Researcher: The target is a YokE-like PH domain-containing protein from Paracholeplasma, possibly just one domain of it, and the binder is a nanobody, numbered sequentially along its chain.

Target sequence: MKFEEQLKQDGFVDERNLWVTAVIKNNAGVWFGAIGAGIASISKTRLISIKGTTVYILKPEKKVLKQVIQFELHELKKFQVKNAFFGIEYSLKIETIDFKEAYNINARKKVLKEMATIINNK

Starting nanobody: EVQLVESGGGLVQAGGFLRLSCELRGSTFEGYFMAWFRQAPGKEREFVAGMGKRAYYAEFVKGRFTISRDNAKSTVYLQMSSLKPEDTAIYFCARPGGKYVSLLAEDFEYWGRGTQVTVSS

Predicted complex (target, then binder):
């Protein structure tokens, strides 16, 4: 099942279809026991979506999207997109009062820019 | 040794009130996200409410529950009102292993033994 279908079925997007796949950057934070690189990469995969004024951070597992956190657009202190290496890769930093995380984004880059425009013009 | 000690559960009629308490012993409390989860028979453990610098609530709460914390007492509270039979569950207090925020049960390292809440119709 494609992520888009799952997001729609589970109610994490609206008609604007605003979502991206993101991989958590290997930064400072709490790490526990290493699993092989491939498995660790899968566990760091997130979906970031917008429905109405709500942003969702989701962890995909088989046929389930588990909600890591949600917050309202007005709670965002940072939604910063940086282009690297001729637009081949984007990095995204998200900050709220309680949440701070950085991501690599390699797909749906036009949608990411649209999300950033909406968030930063809130 | 880190311990989370829940109290305040019990039997209450629909529409009633309960206040759950959870004391953290044996570790630092201030600065950590504290959360309540619940588990009904035959269901998976689900997030109810959490308290970092601000409160987080599951959609089914719909303003009926209020989470708060008292850092001086190393205690987090869940004020439950307008209780429904479907709120019947074991309620667990939990804290993550580090200073991060997540609503996923699997991201929590420390758990209490739980306190039973039963809401009769």
């Amino acid at each position: 099942m494609k992520f888009e279908e799952q997001l729609k079925q589970d109610g994490f997007v609206d008609e604007r279809n605003l979502w991206v796949t993101a991989v958590i950057k290997n930064n400072a934070g709490v790490w526990f026991g290493a699993i092989g690189a491939g498995i660790a990469s899968i566990s760091k995969t997130r979906l970031i979506s917008i429905k109405g004024t709500t942003v969702y951070i989701l962890k995909p597992e088989k046929k389930v999207l588990k909600q890591v956190i949600q917050f309202e657009l007005h709670e965002l202190k940072k939604f910063q997109v940086k282009n690297a290496f001729f637009g081949i890769e984007y990095s995204l930093k998200i900050e709220t009062i309680d949440f701070k995380e950085a991501y690599n984004i390699n797909a749906r880059k036009k949608v990411l820019k649209e999300m950033a425009t909406i968030i930063n013009n809130k | 040794e880190v311990q989370l000690v829940e109290s305040g559960g019990g039997l209450v009629q629909a529409g009633g009130f309960l206040r759950l308490s959870c004391e953290l012993r044996g570790s630092t409390f201030e600065g950590y996200f504290m959360a309540w989860f619940r588990q009904a028979p035959g269901k998976e453990r689900e997030f109810v409410a959490g308290m970092g610098k601000r409160a987080y609530y599951a959609e089914f709460v719909k303003g009926r529950f209020t989470i708060s914390r008292d850092n001086a007492k190393s205690t987090v509270y869940l004020q439950m009102s307008s209780l429904k039979p479907e709120d019947t569950a074991i309620y667990f207090c939990a804290r993550p292993g580090g200073k991060y925020v997540s609503l996923l049960a699997e991201d929590f390292e420390y758990w209490g033994r739980g306190t039973q809440v039963t809401v009769s119709s």

Where does it sit?

Modeller: Against target strands carrying Lys59, Glu61 and Lys66 through Phe71, and beside helical Glu75 and the Ile97–Asp98 loop. Every structure and outcome here is computed, not measured.

Researcher: Take G98L/S102R in CDR3. Binder Gly98 grazes target Val30, and binder Ser102 grazes target Val68. Is binding tighter or looser?

Modeller: Far looser, by prediction, with no reliable pose. These small residues may occupy tight spaces, but neither change is tested alone.

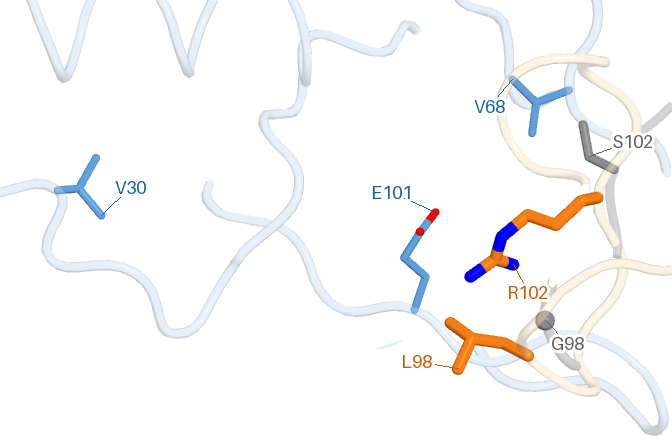
G98L/S102R near target Val30, Val68 and Glu101, with old side chains gray, new ones orange and target residues blue. These views use one predicted model apiece and draw its polar contacts as dashes; some don't hold up in repeat predictions, and the text doesn't count them.

Researcher: What do you anticipate from Y56H/G98K/L104N, which also alters binder Gly98? Binder Tyr56 packs against target Ile69 and Asp98, hydrogen-bonding to the latter; binder Leu104 lies against target Lys59 and Lys66 through Val68.

Modeller: A steep predicted decline, again without a credible pose. Making two packing residues more polar could cost hydrophobic contact.

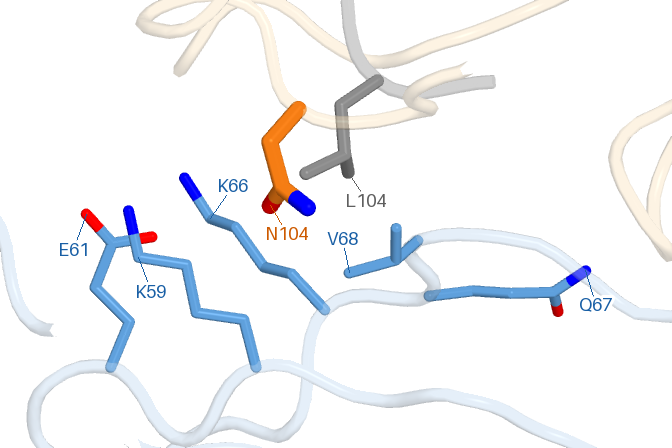
L104N beside target Lys59, Glu61 and Lys66 through Val68.

Researcher: How does R54E/Y56L change affinity? Besides Tyr56, it replaces binder Arg54, which forms a salt bridge with target Glu75 and a backbone hydrogen bond to Asp98.

Modeller: It probably lowers it sharply; no dependable pose emerges. Glutamate would face an acidic patch, and leucine lacks tyrosine's hydroxyl.

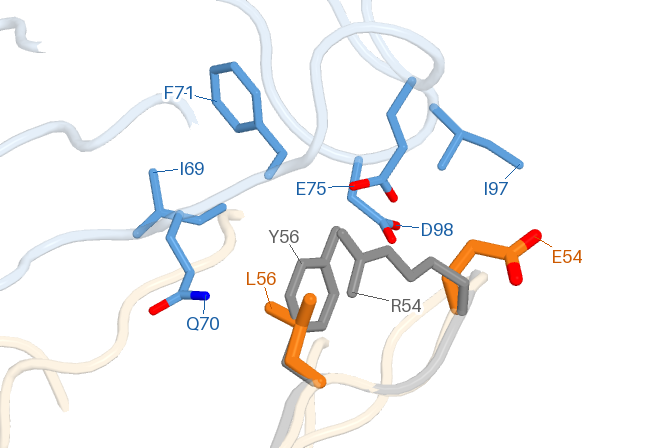
R54E/Y56L laid onto the earlier pose, near target Ile69, Glu75 and Asp98.

Researcher: Would L103Y improve our hit? Binder Leu103 touches target Ile69 and pairs backbones with Val68.

Modeller: Yes, a predicted improvement, and it becomes the reference in place of the start. Tyr103 keeps the pairing and covers target Gln67, Val68 and Ile69, although binder Leu104 loses Gln67. Broader coverage of the strand plausibly helps.

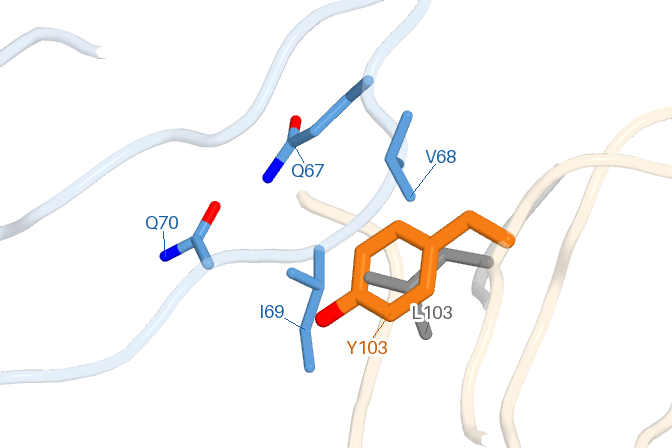
L103Y beside target Gln67 through Gln70.

Researcher: Does binding survive K53R/Y100N? Binder Lys53 rests on target Ile97 and Asp98, with a backbone hydrogen bond to the latter; binder Tyr100 has no lasting contact.

Modeller: Yes, and it improves in the model, so both changes carry forward. Arg53 keeps the old contacts, while Asn100 meets target Phe99 and hydrogen-bonds to target Lys100's backbone. Binder Val101 gains packing on target Phe71 and Phe99 and backbone pairing with Asp98. The smaller asparagine may let CDR3 settle closer, though its share isn't isolated.

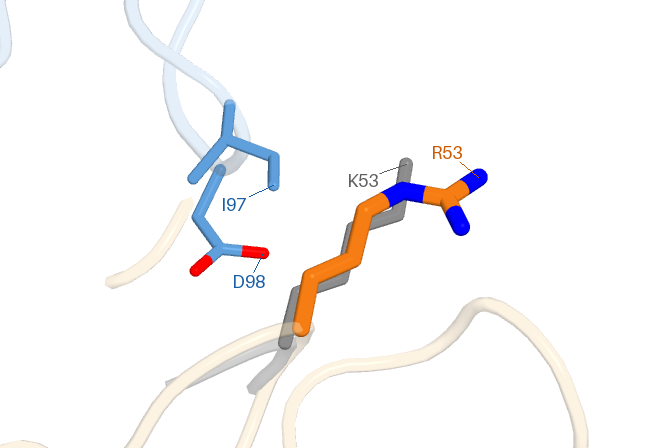
K53R beside target Ile97 and Asp98.

Researcher: Does K99R undermine the reference? Binder Lys99 only brushes target Asp98.

Modeller: No, predicted binding keeps pace, and the reference stays. Arginine has the same charge and the same marginal contact.

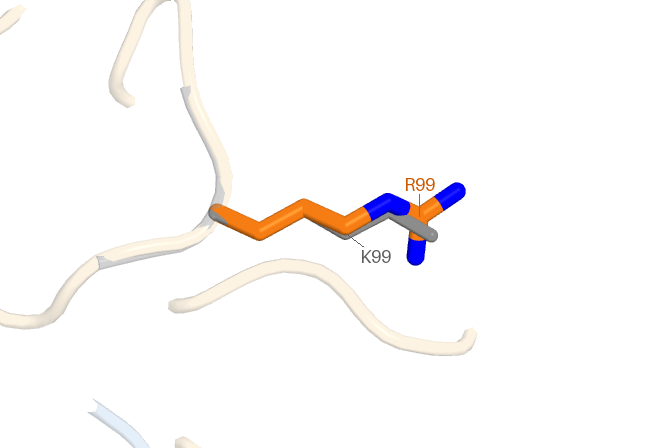
K99R with the old binder laid onto the new pose and no target residue close enough to draw.

Researcher: Is G52L/Y56A/Y103K tighter or looser? Binder Gly52 skims target Asp98, Tyr56 holds Ile69 and Asp98, and Tyr103 covers Gln67 through Ile69.

Modeller: Much looser, as modelled. Leu52 reaches target Asp98, Lys103 hydrogen-bonds to Gln67, and binder Arg53 gains a salt bridge to Asp98. But Ala56 makes no stable contact, and binder Val101 loses Phe71 and its backbone pairing. Those losses seem to outweigh the gains.

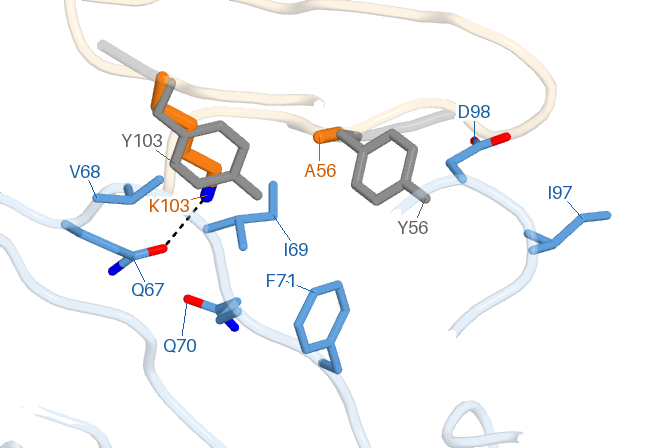
Y56A/Y103K near target Gln67, Ile69 and Asp98.

Researcher: What would you expect from L104Y? Binder Leu104 sits on target Lys59, Lys66 and Val68.

Modeller: Essentially no predicted change, so leucine stays. Tyrosine adds a hydrogen bond to target Glu61, and binder Glu44 gains a salt bridge to Lys66, but binder Glu106 loses its bridge to Lys59. These may cancel.

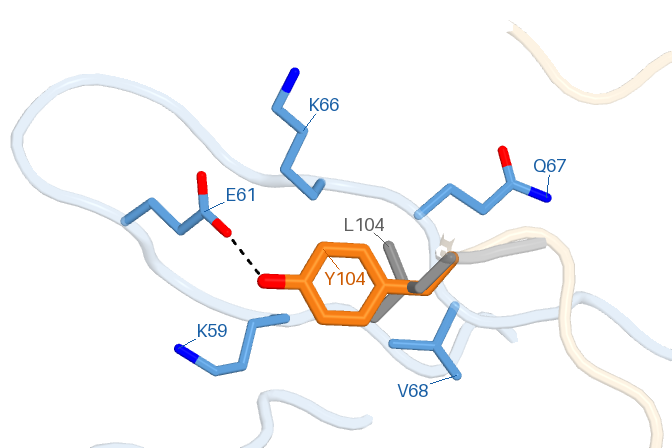
L104Y beside target Lys59, Glu61, Lys66 and Val68.

Researcher: How does Y103M affect affinity, given binder Tyr103's packing along target Gln67 through Ile69?

Modeller: It probably leaves it unchanged, and tyrosine stays. Methionine keeps that packing and the backbone pairing, suggesting a ring isn't essential.

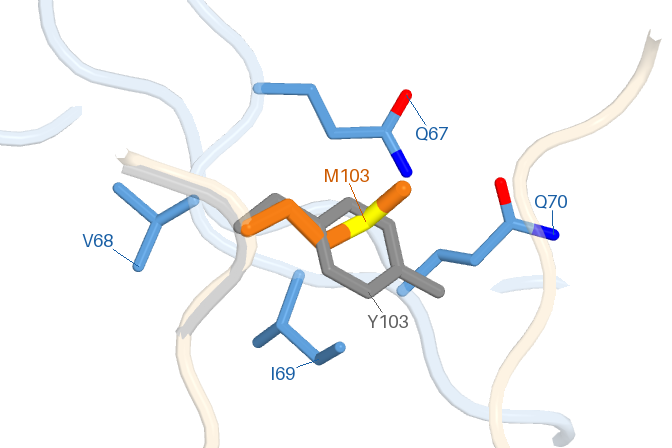
Y103M beside target Gln67 through Gln70.

Researcher: Would G52K/S102Y/L104M improve the hit? Binder Gly52 and Ser102 graze target Asp98 and Val68 respectively, and Leu104 touches Lys59, Lys66 and Val68.

Modeller: No, a large predicted setback. Lys52 meets target Asp98, Tyr102 still only grazes Val68, and Met104 loses Lys66. The pose shifts, taking binder Tyr56 off Ile69 and costing Val101 its Phe71 contact and backbone pairing. Added bulk may displace the loops.

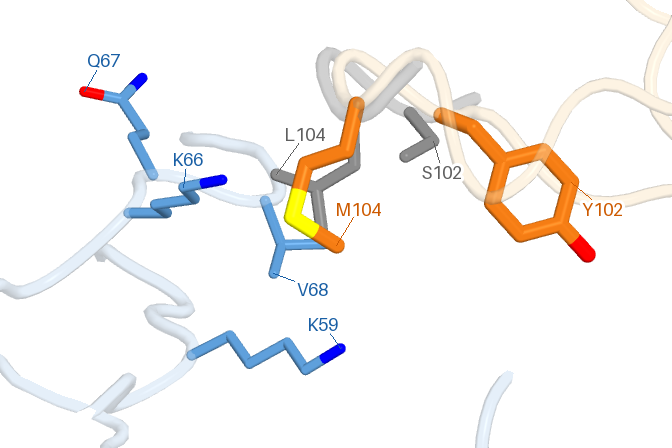
S102Y/L104M near target Lys59 and Lys66 through Val68.

Researcher: Does binding survive R53K/N100Y/Y103F? Binder Arg53 touches target Ile97 and Asp98, Asn100 holds target Phe99 and Lys100, and Tyr103 covers Gln67 through Ile69.

Modeller: No, it is predicted to weaken. Lys53 and Phe103 keep their predecessors' contacts, but Tyr100 disengages, the pose moves, and binder Val101 loses what it gained earlier. That points toward Asn100 mattering, without proving it.

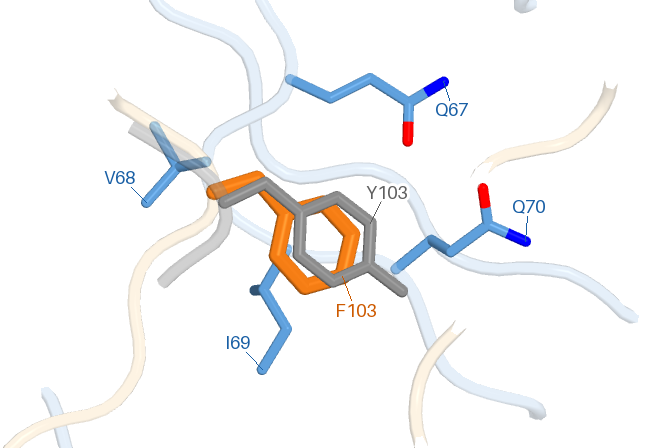
Y103F beside target Gln67 through Gln70.

Researcher: Does R54F undermine the reference? Binder Arg54 engages target Glu75 and Asp98.

Modeller: Yes, severely: the prediction finds no trustworthy pose. Phenylalanine cannot form the Glu75 salt bridge, and this lone change suggests that bridge is an anchor.

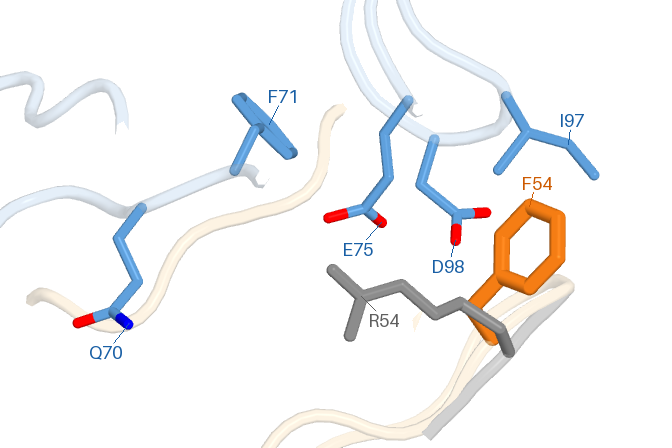
R54F laid onto the earlier pose, near target Glu75, Ile97 and Asp98.

Researcher: Is V101I/Y103R/E106W tighter or looser? Binder Val101 touches target Ile69, Phe71, Asp98 and Phe99; Tyr103 covers Gln67 through Ile69; and Glu106 bridges to Lys59, near the like-charged Glu61.

Modeller: Far looser in the model. Ile101 keeps valine's contacts, but Arg103 trades packing for a hydrogen bond to target Gln67, and Trp106 finds no steady partner. Lost packing and the lost salt bridge could both contribute.

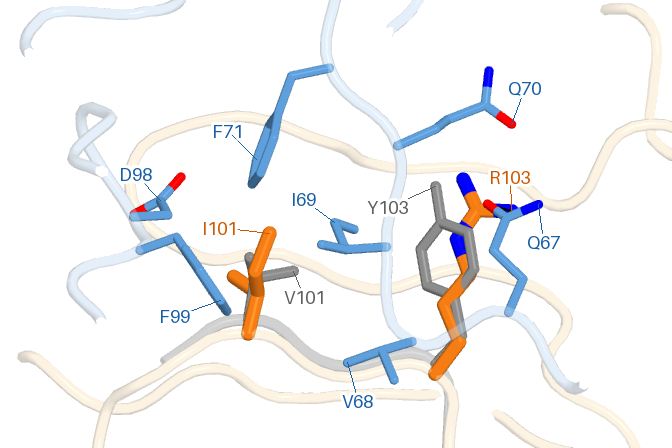
V101I/Y103R near target Gln67 through Phe71, Asp98 and Phe99.

Researcher: What do you anticipate from Y103D, again replacing the binder ring over target Gln67 through Ile69?

Modeller: A predicted decline. Aspartate keeps the backbone pairing and hydrogen-bonds to target Gln67, while binder Asn100 gains a hydrogen bond to target Glu101. Still, a short, charged side chain presumably suits hydrophobic Val68 and Ile69 poorly.

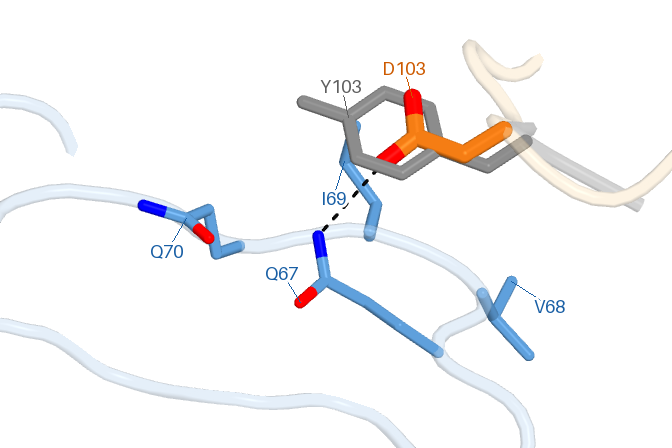
Y103D beside target Gln67 through Gln70.

Researcher: How does G52R/R53S/F108M change affinity? Binder Gly52 skims target Asp98, Arg53 rests on Ile97 and Asp98, and Phe108 has no regular target contact.

Modeller: It probably raises it, making this mutant the reference. Arg52 forms a salt bridge with target Asp98 and hydrogen-bonds to Ile97's backbone; Ser53 adds a hydrogen bond to Asp98; Met108 stays uninvolved. Binder Arg54 loses its backbone bond, and Val101 loses both target phenylalanines. The polar network around Asp98 may more than compensate, though no single change can be credited.

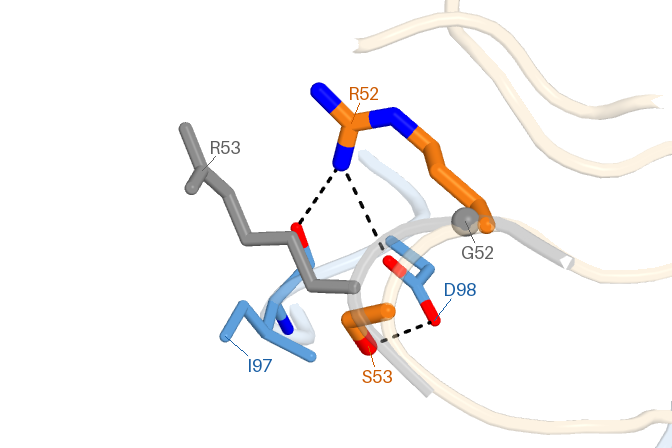
G52R/R53S beside target Ile97 and Asp98.

Researcher: Would R52K/R54M/N100Y improve the hit? Binder Arg52 grips target Ile97 and Asp98, Arg54 bridges to Glu75, and Asn100 holds target Phe99 and Lys100.

Modeller: No, a major predicted setback. Lys52 merely rests against target Asp98, Met54 touches Glu75 without a charge to pair, Tyr100 disengages, and binder Val101 loses its backbone pairing. Losing both salt bridges is a likely contributor.

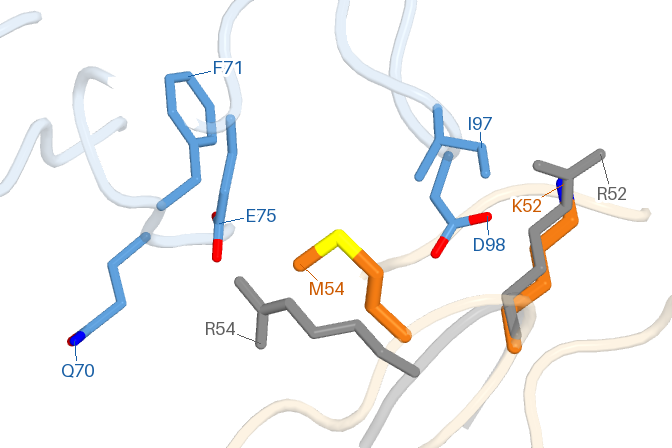
R52K/R54M near target Glu75, Ile97 and Asp98.

Researcher: Which design is best overall?

Modeller: The one carrying G52R/K53S/Y100N/L103Y/F108M relative to the start. It is predicted to bind far better, with a confidently modelled interface.

Final nanobody: EVQLVESGGGLVQAGGFLRLSCELRGSTFEGYFMAWFRQAPGKEREFVAGMRSRAYYAEFVKGRFTISRDNAKSTVYLQMSSLKPEDTAIYFCARPGGKNVSYLAEDMEYWGRGTQVTVSS

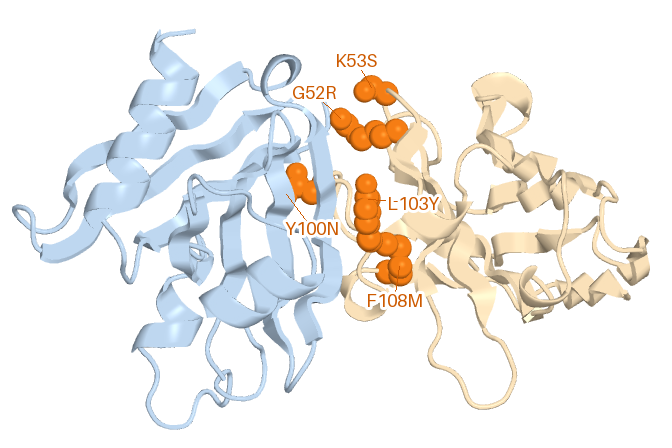
The final complex, target pale blue and binder pale orange, with side chains that differ from the start as orange spheres.

Researcher: What does this target want from a binder?

Modeller: At its acidic patch, the predictions favor binder Arg54 facing Glu75, with Arg52, Ser53 and Tyr56 around Asp98. In CDR3 they favor Asn100 against target Phe99 and Lys100, Val101 pairing backbones with Asp98, and tyrosine or methionine at 103 along Gln67 through Ile69. Leucine or tyrosine suits binder position 104, while binder Glu106 and Glu44 complement target Lys59 and Lys66.

They argue against replacing Arg54 or putting aspartate at 103. Mutants that replace Tyr56, enlarge binder Gly98 or Ser102, or put a positive charge at 103 also fare poorly, though that evidence comes only from combined changes.